Scientist: A methionine sits in a loop just ahead of a run of alternating histidines in our target, a HIT domain-containing protein from unclassified Frankia. The binder is a nanobody.

The target sequence is: MRRYAGSVAFTPLNPATRGHTLVVPNRHHEGIWDVDRSTWQGLMGVVHLVAGKLRQELRPDGINIIQSTGEAATQTMFHLHVHLVPRYAGDAMGPIWPTREVHRASP

The starting nanobody is: QVQLVESGGGLVQPGGSLRLSCAASGFTIGDVAMSWVRQAPGEGFEWVSSILPLDVVFDGDSAKGRFTTSRDDAKNTLYLQMSNLQPEDTGVYYCATIDFSTPSGRFGSWGQGTQVTVSS

In silico complex, binder last:
């Protein structure tokens, strides 16, 4: 875990992949609708820096950067947080998009 | 196995103080984001406060100016120091881990709760 300017980074309790990291602003915001632009810009700067460190240290095959706001995005923890999820071929996380297998959209 | 045990609740008069404790086992409390949550009789759950690794604390509206959230890593224990308690603070107080294993986040493990009653 580590302090950055305006944010803290730490590993979640049940990591999705090796190196899964959370970045959270030092002040409380519920989600993207509630954060000011300056804070958001600072947060994204830290996210970018941490992604670079994860690339160097773990050499993942890819990375997902995920923020969810609101019930429709399944947010149940109303603290603004950004996931950095290093991805590896065959990892347990699987696809982040739904498979359109049983639902055919009807006009 | 994660276990959380709250204690320190009781009956106090308006304006009084209490310190709630949440003893944790099965994990290192300093490495995990945690919350205090309360439930008044007949009401839903109300978020009270959260504490993140490196002692970043968020207070809910009910806690600002009156409650202090802290932890003691040596005792693996989370605290809620409550002051100037009022009848509307009556309820069962729970500590919970915050599980960020999904993008949405949720409360993970919960304690059994400790009753706080503020009454004349």
């Amino acid at each position: 875990m580590r302090r950055y300017a305006g944010s803290v980074a730490f590993t979640p309790l049940n990591p999705a992949t090796r190196g899964h990291t959370l970045v959270v602003p030092n002040r409380h915001h519920e989600g993207i609708w509630d954060v000011d632009r300056s804070t958001w810009q600072g947060l994204m700067g830290v996210v970018h820096l941490v992604a670079g460190k994860l690339r160097q240290e773990l050499r993942p095959d890819g990375i997902n950067i995920i923020q969810s706001t609101g019930e429709a995005a399944t947010q149940t923890m109303f603290h603004l947080h950004v996931h950095l999820v290093p991805r590896y071929a065959g990892d347990a996380m699987g696809p982040i998009w739904p498979t359109r297998e049983v639902h055919r959209a009807s006009p | 196995q994660v276990q959380l045990v709250e204690s320190g609740g009781g009956l106090v008069q308006p304006g009084g103080s209490l310190r709630l404790s949440c003893a944790a086992s099965g994990f290192t409390i300093g490495d995990v984001a945690m919350s205090w949550v309360r439930q008044a009789p007949g009401e839903g759950f109300e978020w009270v406060s959260s504490i993140l690794p490196l002692d970043v604390v968020f207070d809910g509206d009910s806690a600002k100016g009156r409650f202090t959230t802290s932890r003691d890593d040596a005792k693996n224990t989370l605290y809620l120091q409550m002051s100037n308690l009022q009848p509307e603070d009556t309820g069962v107080y729970y500590c919970a881990t915050i599980d960020f294993s999904t993008p949405s986040g949720r409360f993970g493990s919960w304690g059994q709760g400790t009753q706080v009653t503020v009454s004349s």

Colleague: That is target M77, followed by H79, H81 and H83. Numbering is sequential along each chain, with no antibody scheme. Every structure and every effect on binding here is a computational prediction rather than a measurement.

Scientist: Call the best design so far the parent sequence. If D31G in the nanobody's CDR1 is the only difference, does binding stay the same?

Colleague: No, it is predicted to increase. The aspartate rests against target M1, whereas glycine only grazes M1 and T11, and binder T102 gains a backbone hydrogen bond to target H83. Shedding the charge may help. This becomes the parent sequence.

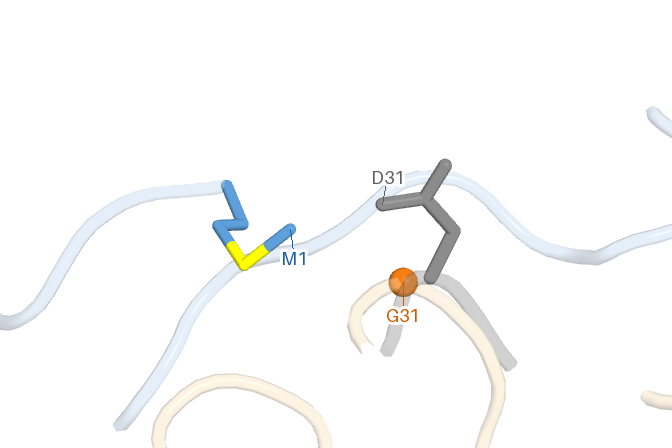
D31G beside target M1, with the old side chain gray, the new one orange and target residues blue. Dashes in these pictures mark polar contacts in a single prediction; a bond that most other predictions lack is treated as absent in the text.

Scientist: Can G31S, R106G and F107Y together be regarded as beneficial?

Colleague: Yes, they are predicted to help, and all carry forward. S31 skims target M1. In CDR3, position 106 still brushes target T76 and M77, and 107 keeps a ring against M77. Binder D99 gains a hydrogen bond to target N14, while those to T74, H81 and H83 disappear. No single mutation can take the credit.

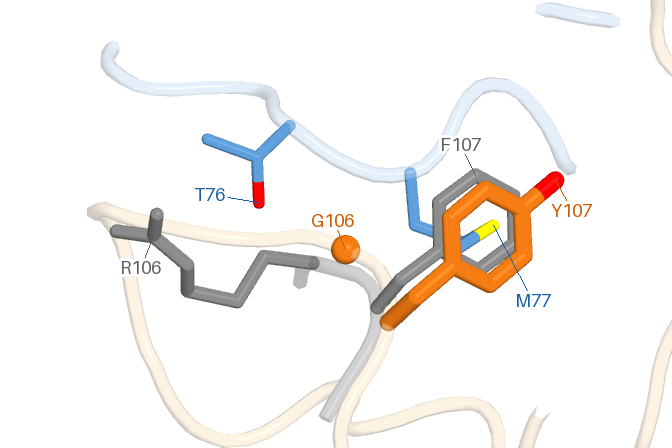
R106G and F107Y with target T76 and M77.

Scientist: Is binding impaired by P103Y, G105T and G106Q in CDR3?

Colleague: No, predicted binding is preserved. Y103 settles against target T74, and Q106 against T76 and M77, while T105 only grazes T76. The added contact brings no net gain, so the parent sequence stays.

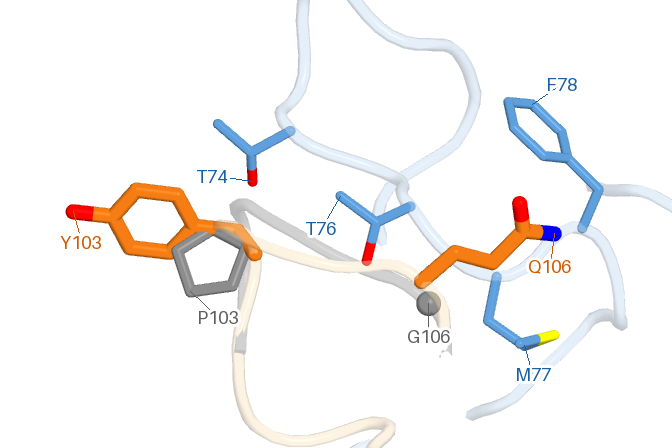
G106Q and P103Y with target T74, T76, M77 and F78.

Scientist: Suppose I29F and G105R are present. Is this candidate a poorer binder?

Colleague: No, a better one by prediction, and both are kept. Position 29 in CDR1 has no stable target contact either way, 105 still just brushes target T76, and binder S101 loses its packing against target N14. The contacts don't explain the gain.

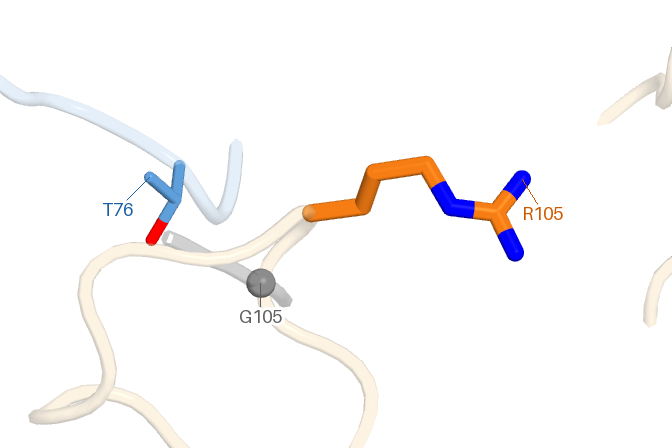
G105R beside target T76.

Scientist: With G30S alone, does binding remain the same?

Colleague: Yes, it is expected to. Either residue at this CDR1 position hardly reaches target M1. The parent sequence keeps glycine.

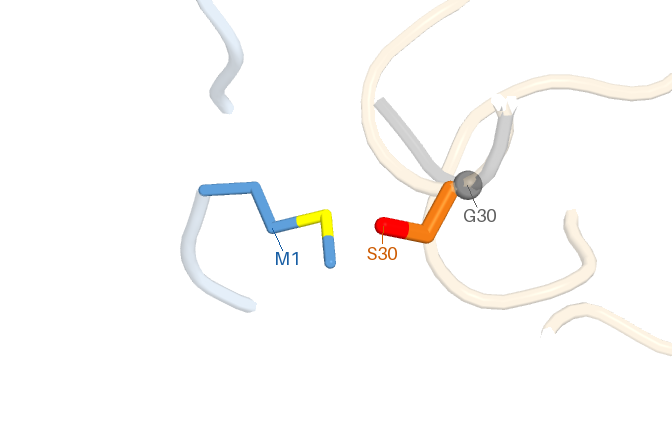
G30S beside target M1.

Scientist: Does D55G benefit engagement of the target?

Colleague: No, it is predicted to be inconsequential. Neither residue at this CDR2 position makes lasting contact with the target, which may be why losing the charge matters little. D55 stays.

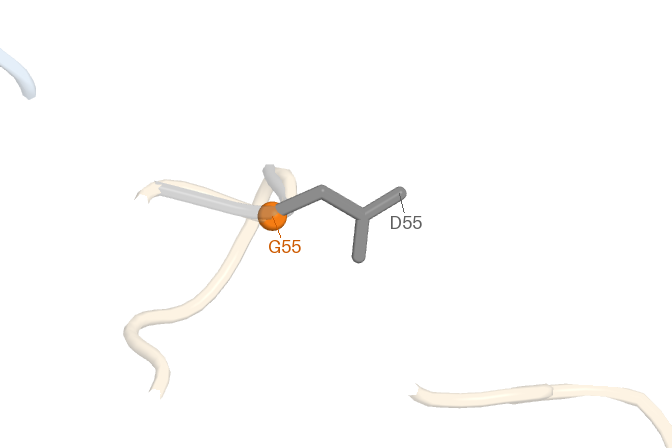
D55G, with no target residue close enough to draw.

Scientist: Does F58I impair binding?

Colleague: Yes, severely in the prediction. This CDR2 phenylalanine lies across target V24, N26, R27, H28 and H79, while isoleucine reaches only the histidines. Binder W47 and S50 also lose their hold on H79, including the serine's hydrogen bond. The broad ring seems to cover the patch and support its neighbors, so it stays.

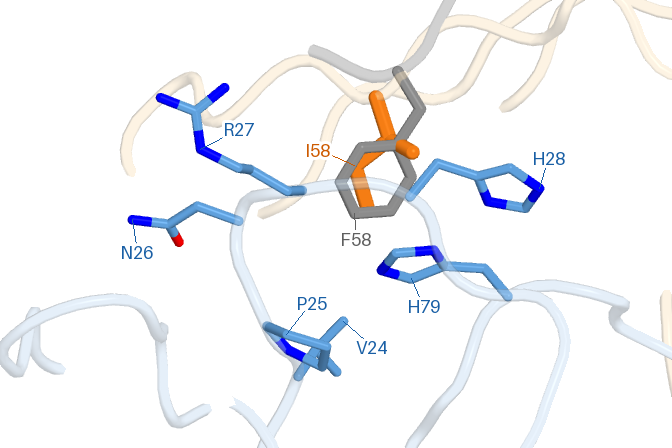
F58I with target V24, P25, N26, R27, H28 and H79.

Scientist: Suppose CDR2 carries S50N and L54I. Does the nanobody bind more poorly?

Colleague: Yes, it is predicted to, and neither is kept. N50 retains the packing and hydrogen bond with target H79. I54 still meets target M1, R2, R3 and V8, but loses the backbone hydrogen bond to R3. That loss may contribute, though the mutations aren't separated.

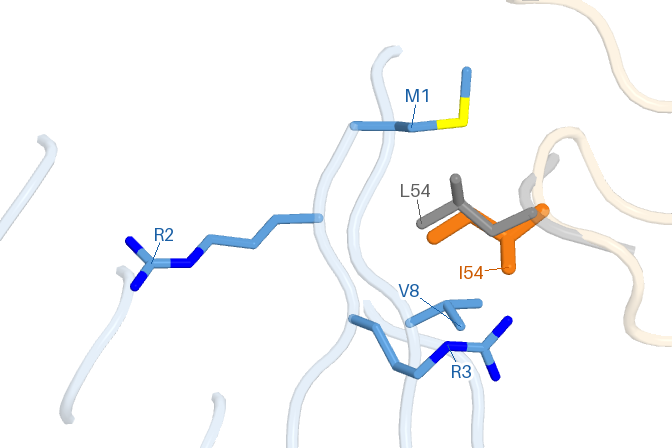
L54I with target M1, R2, R3 and V8.

Scientist: If Y107S is the only difference from the parent sequence, is binding unchanged?

Colleague: No, computed binding decreases. Tyrosine leans on target M77, while serine has no stable contact. A new salt bridge between binder R105 and target E71 apparently cannot replace a ring against methionine. Y107 stays.

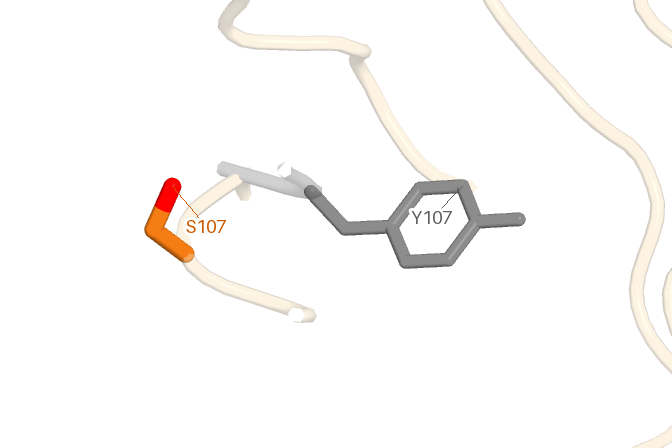
Y107S, with the old binder laid onto the new pose and no target residue close enough to draw.

Scientist: Can R105Q be counted as beneficial?

Colleague: No, it makes little predicted difference. Where arginine grazes target T76, Q105 makes a backbone hydrogen bond. Binder F100 gains one to target H83, but binder T102 loses its bond to T76 and D99 its packing against target L13. The positive charge seems dispensable, though R105 remains.

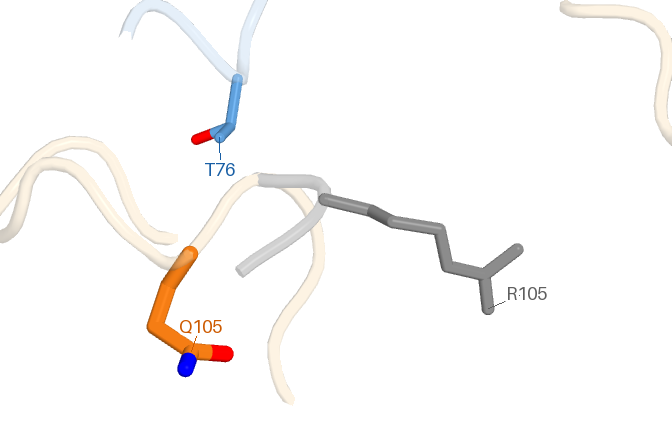
R105Q beside target T76, with the old binder laid onto the new pose.

Scientist: Is binding impaired by V56Q in CDR2?

Colleague: Yes, modelled binding is impaired. Valine sits against target V8 and N26. Glutamine keeps N26 and hydrogen bonds to its backbone, but gives up V8. The nonpolar contact seems worth more than the new bond, and V56 stays.

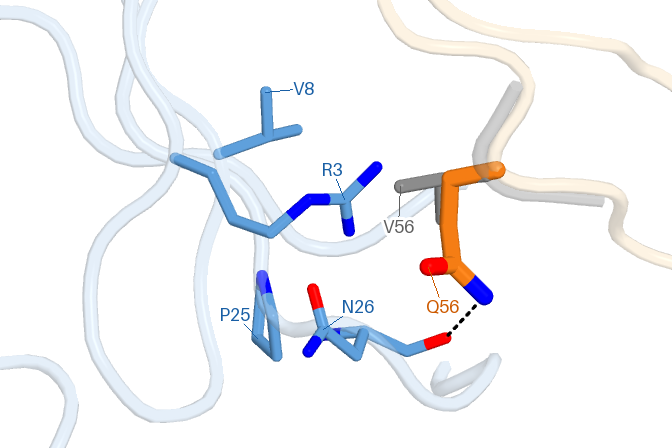
V56Q with target R3, V8, P25 and N26.

Scientist: Would T102P in CDR3 make this a poorer binder?

Colleague: No, a better one is predicted, and it becomes the parent sequence. T102 has a backbone hydrogen bond to target T76, while proline merely brushes T74, so contacts don't account for the gain. Proline restricts the backbone and may favor a suitable loop shape.

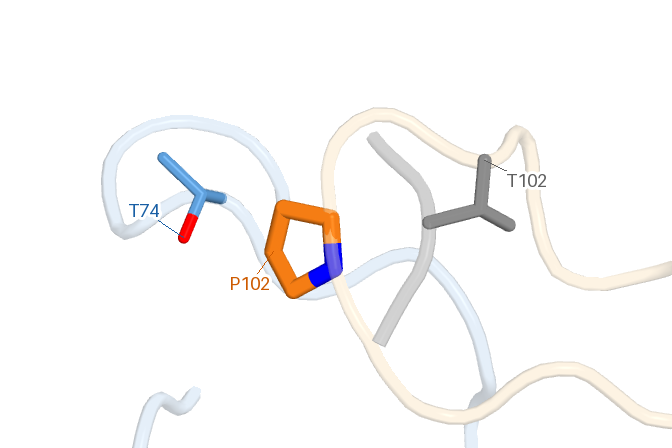
T102P beside target T74.

Scientist: Does binding stay the same with just A33P in CDR1?

Colleague: No, it is expected to fall, so A33 stays. Proline presses against target F10, which alanine only grazes. Binder S101 gains contacts with target L13 and N14, but binder D99 loses its hydrogen bond to N14. A larger residue here may disturb the neighboring CDR3.

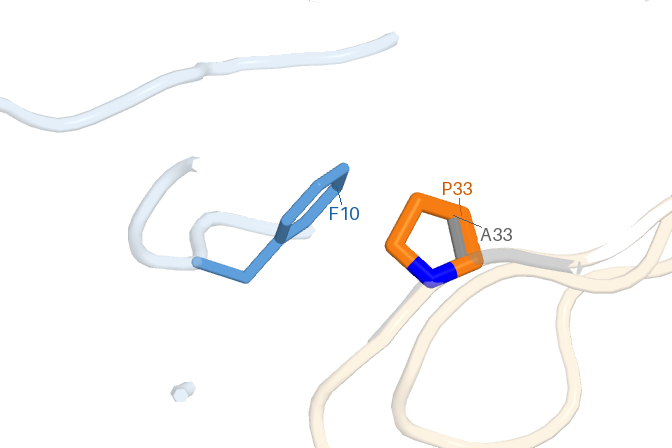
A33P beside target F10.

Scientist: Are A33Y and F100L beneficial together?

Colleague: No, they are predicted to be strongly detrimental and are dropped. Y33 adds packing against target F10 and H79 and a hydrogen bond to H79, while binder S50 loses its packing there. In CDR3, L100 keeps target L22, M77 and H81 but loses the phenylalanine's reach to F10 and H79. Crowding at 33, the missing ring at 100, or both could be responsible.

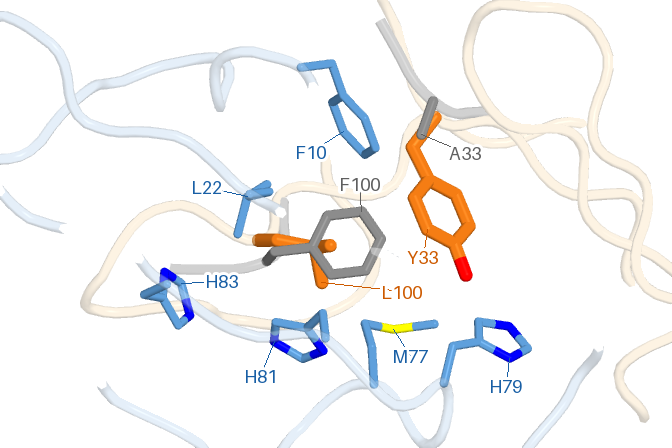
F100L and A33Y with target F10, L22, M77, H79, H81 and H83.

Scientist: Does I98T in CDR3 weaken binding?

Colleague: Yes, the predicted loss is large. Both residues contact target M77, so the partner alone doesn't explain it. Threonine is smaller and carries a hydroxyl, probably a poor match for a greasy methionine. I98 stays.

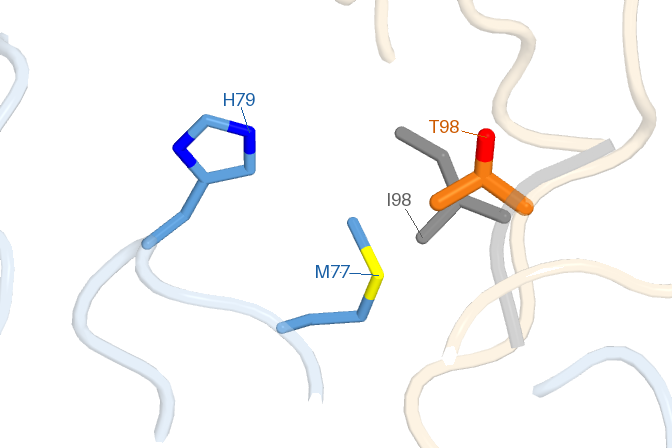
I98T with target M77 and H79.

Scientist: Suppose S101Y, G106S and Y107T are present. Is that a poorer binder?

Colleague: Yes, far poorer by prediction, and none is kept. Y101 turns light touches into packing against target N14, H20 and H83, reaches A16, and hydrogen bonds to the N14 backbone. But 106 and 107 lose stable target contact, including the ring against M77. That echoes Y107S, although the other mutations may share the blame.

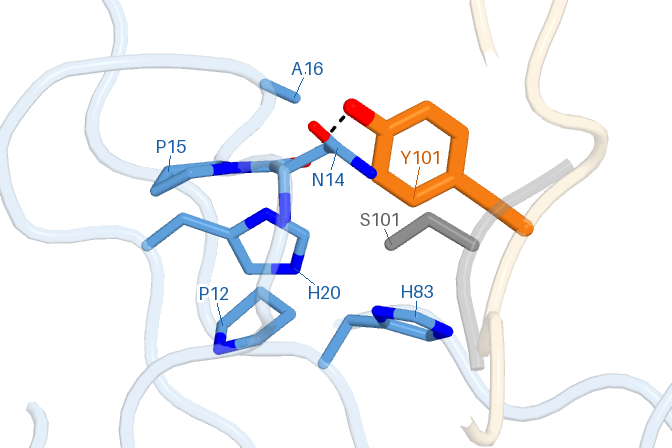
S101Y with target P12, N14, P15, A16, H20 and H83.

Scientist: If L54F is the only change, does binding remain the same?

Colleague: Yes, computed binding is about equal. F54 keeps the contacts with target M1, R2, R3 and V8 and, unlike I54, the backbone hydrogen bond to R3. There seems to be room for a ring but no reward, so L54 stays.

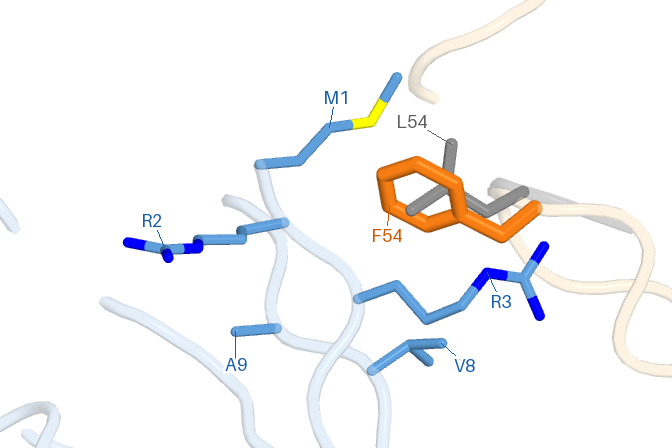
L54F with target M1, R2, R3, V8 and A9.

Scientist: Can S31R, V32T and I98S be regarded as helpful?

Colleague: No, they are predicted to be very harmful and are dropped. R31 lies more fully against target M1, but T32 loosens valine's contact with target L13. S98 still meets target M77, again with a small polar side chain. Given I98T, that is a likely contributor, though it isn't isolated here.

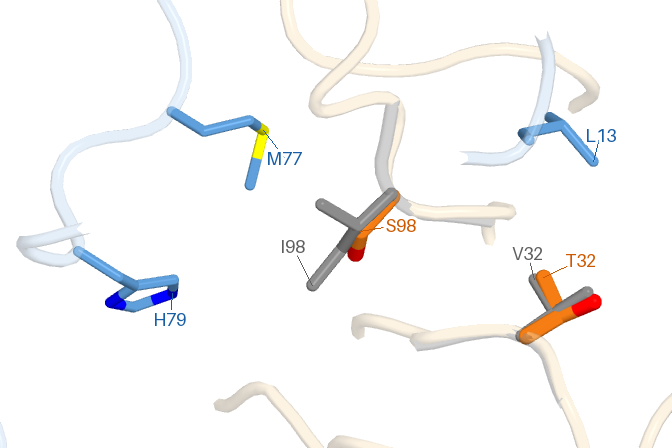
I98S and V32T with target L13, M77 and H79.

Scientist: Is binding impaired by L52M and P53F in CDR2?

Colleague: Yes, predicted binding falls sharply, so the parent sequence stands. Position 52 still meets target F10 and V24, and 53 still meets M1 and F10. Binder D99 loses its contacts with target L13 and N14, which S101 takes up. The altered shapes may shift how the nanobody sits, but the local contacts don't settle it.

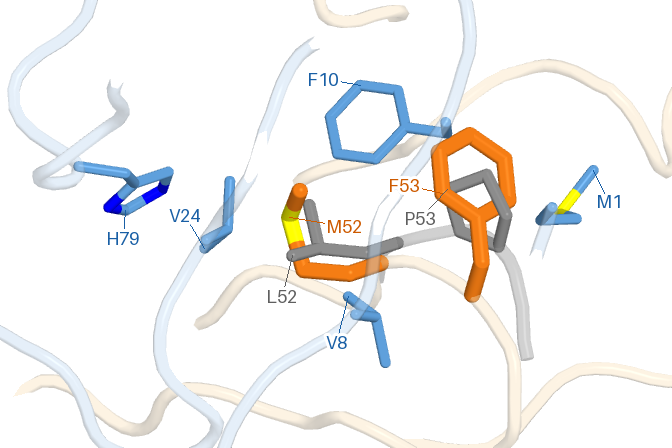
P53F and L52M with target M1, V8, F10, V24 and H79.

Scientist: Which candidate is best overall?

Colleague: The one that adds T102P. Relative to the start it carries I29F, D31S, T102P, G105R, R106G and F107Y. It is predicted to bind far better, with a confidently modelled interface.

Its sequence is: QVQLVESGGGLVQPGGSLRLSCAASGFTFGSVAMSWVRQAPGEGFEWVSSILPLDVVFDGDSAKGRFTTSRDDAKNTLYLQMSNLQPEDTGVYYCATIDFSPPSRGYGSWGQGTQVTVSS

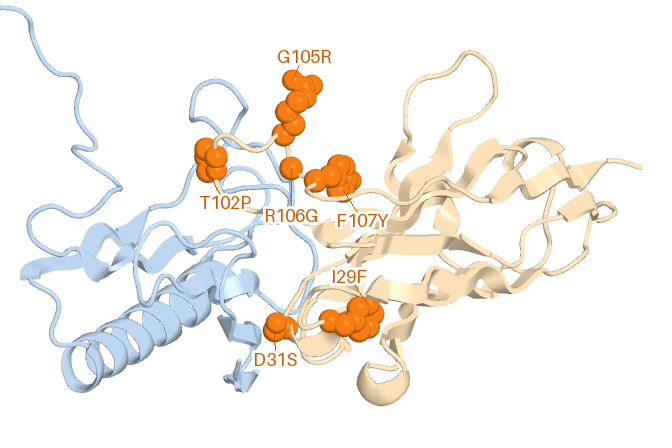
The final complex, with the target pale blue, the binder pale orange and side chains that differ from the start as orange spheres.

Scientist: So what does this target want from a binder?

Colleague: The predictions favor hydrophobic cover around target M77: aliphatic I98, an aromatic ring at 107, and F100, which also reaches target F10, L22, H79 and H81. Around target H28 and H79 they favor the broad ring of F58, alongside framework W47 and a hydrogen bond from S50 to H79.

Nonpolar binder residues L52, P53, V56 and leucine or phenylalanine at 54 cover target M1, V8, F10 and V24, with a backbone hydrogen bond from 54 to R3. Binder V32 and D99 hold the target's L13 and N14 loop, and binder S104 bonds to target T76. The predicted gains come mostly from lightly contacting positions, such as a small uncharged residue at 31 and proline at 102.

The predictions disfavor small polar residues at 98 or 107, glutamine at 56, losing the ring at 58, enlarging A33, and replacing L52 and P53 together. Extra contacts elsewhere do not appear to repay the loss of that central packing.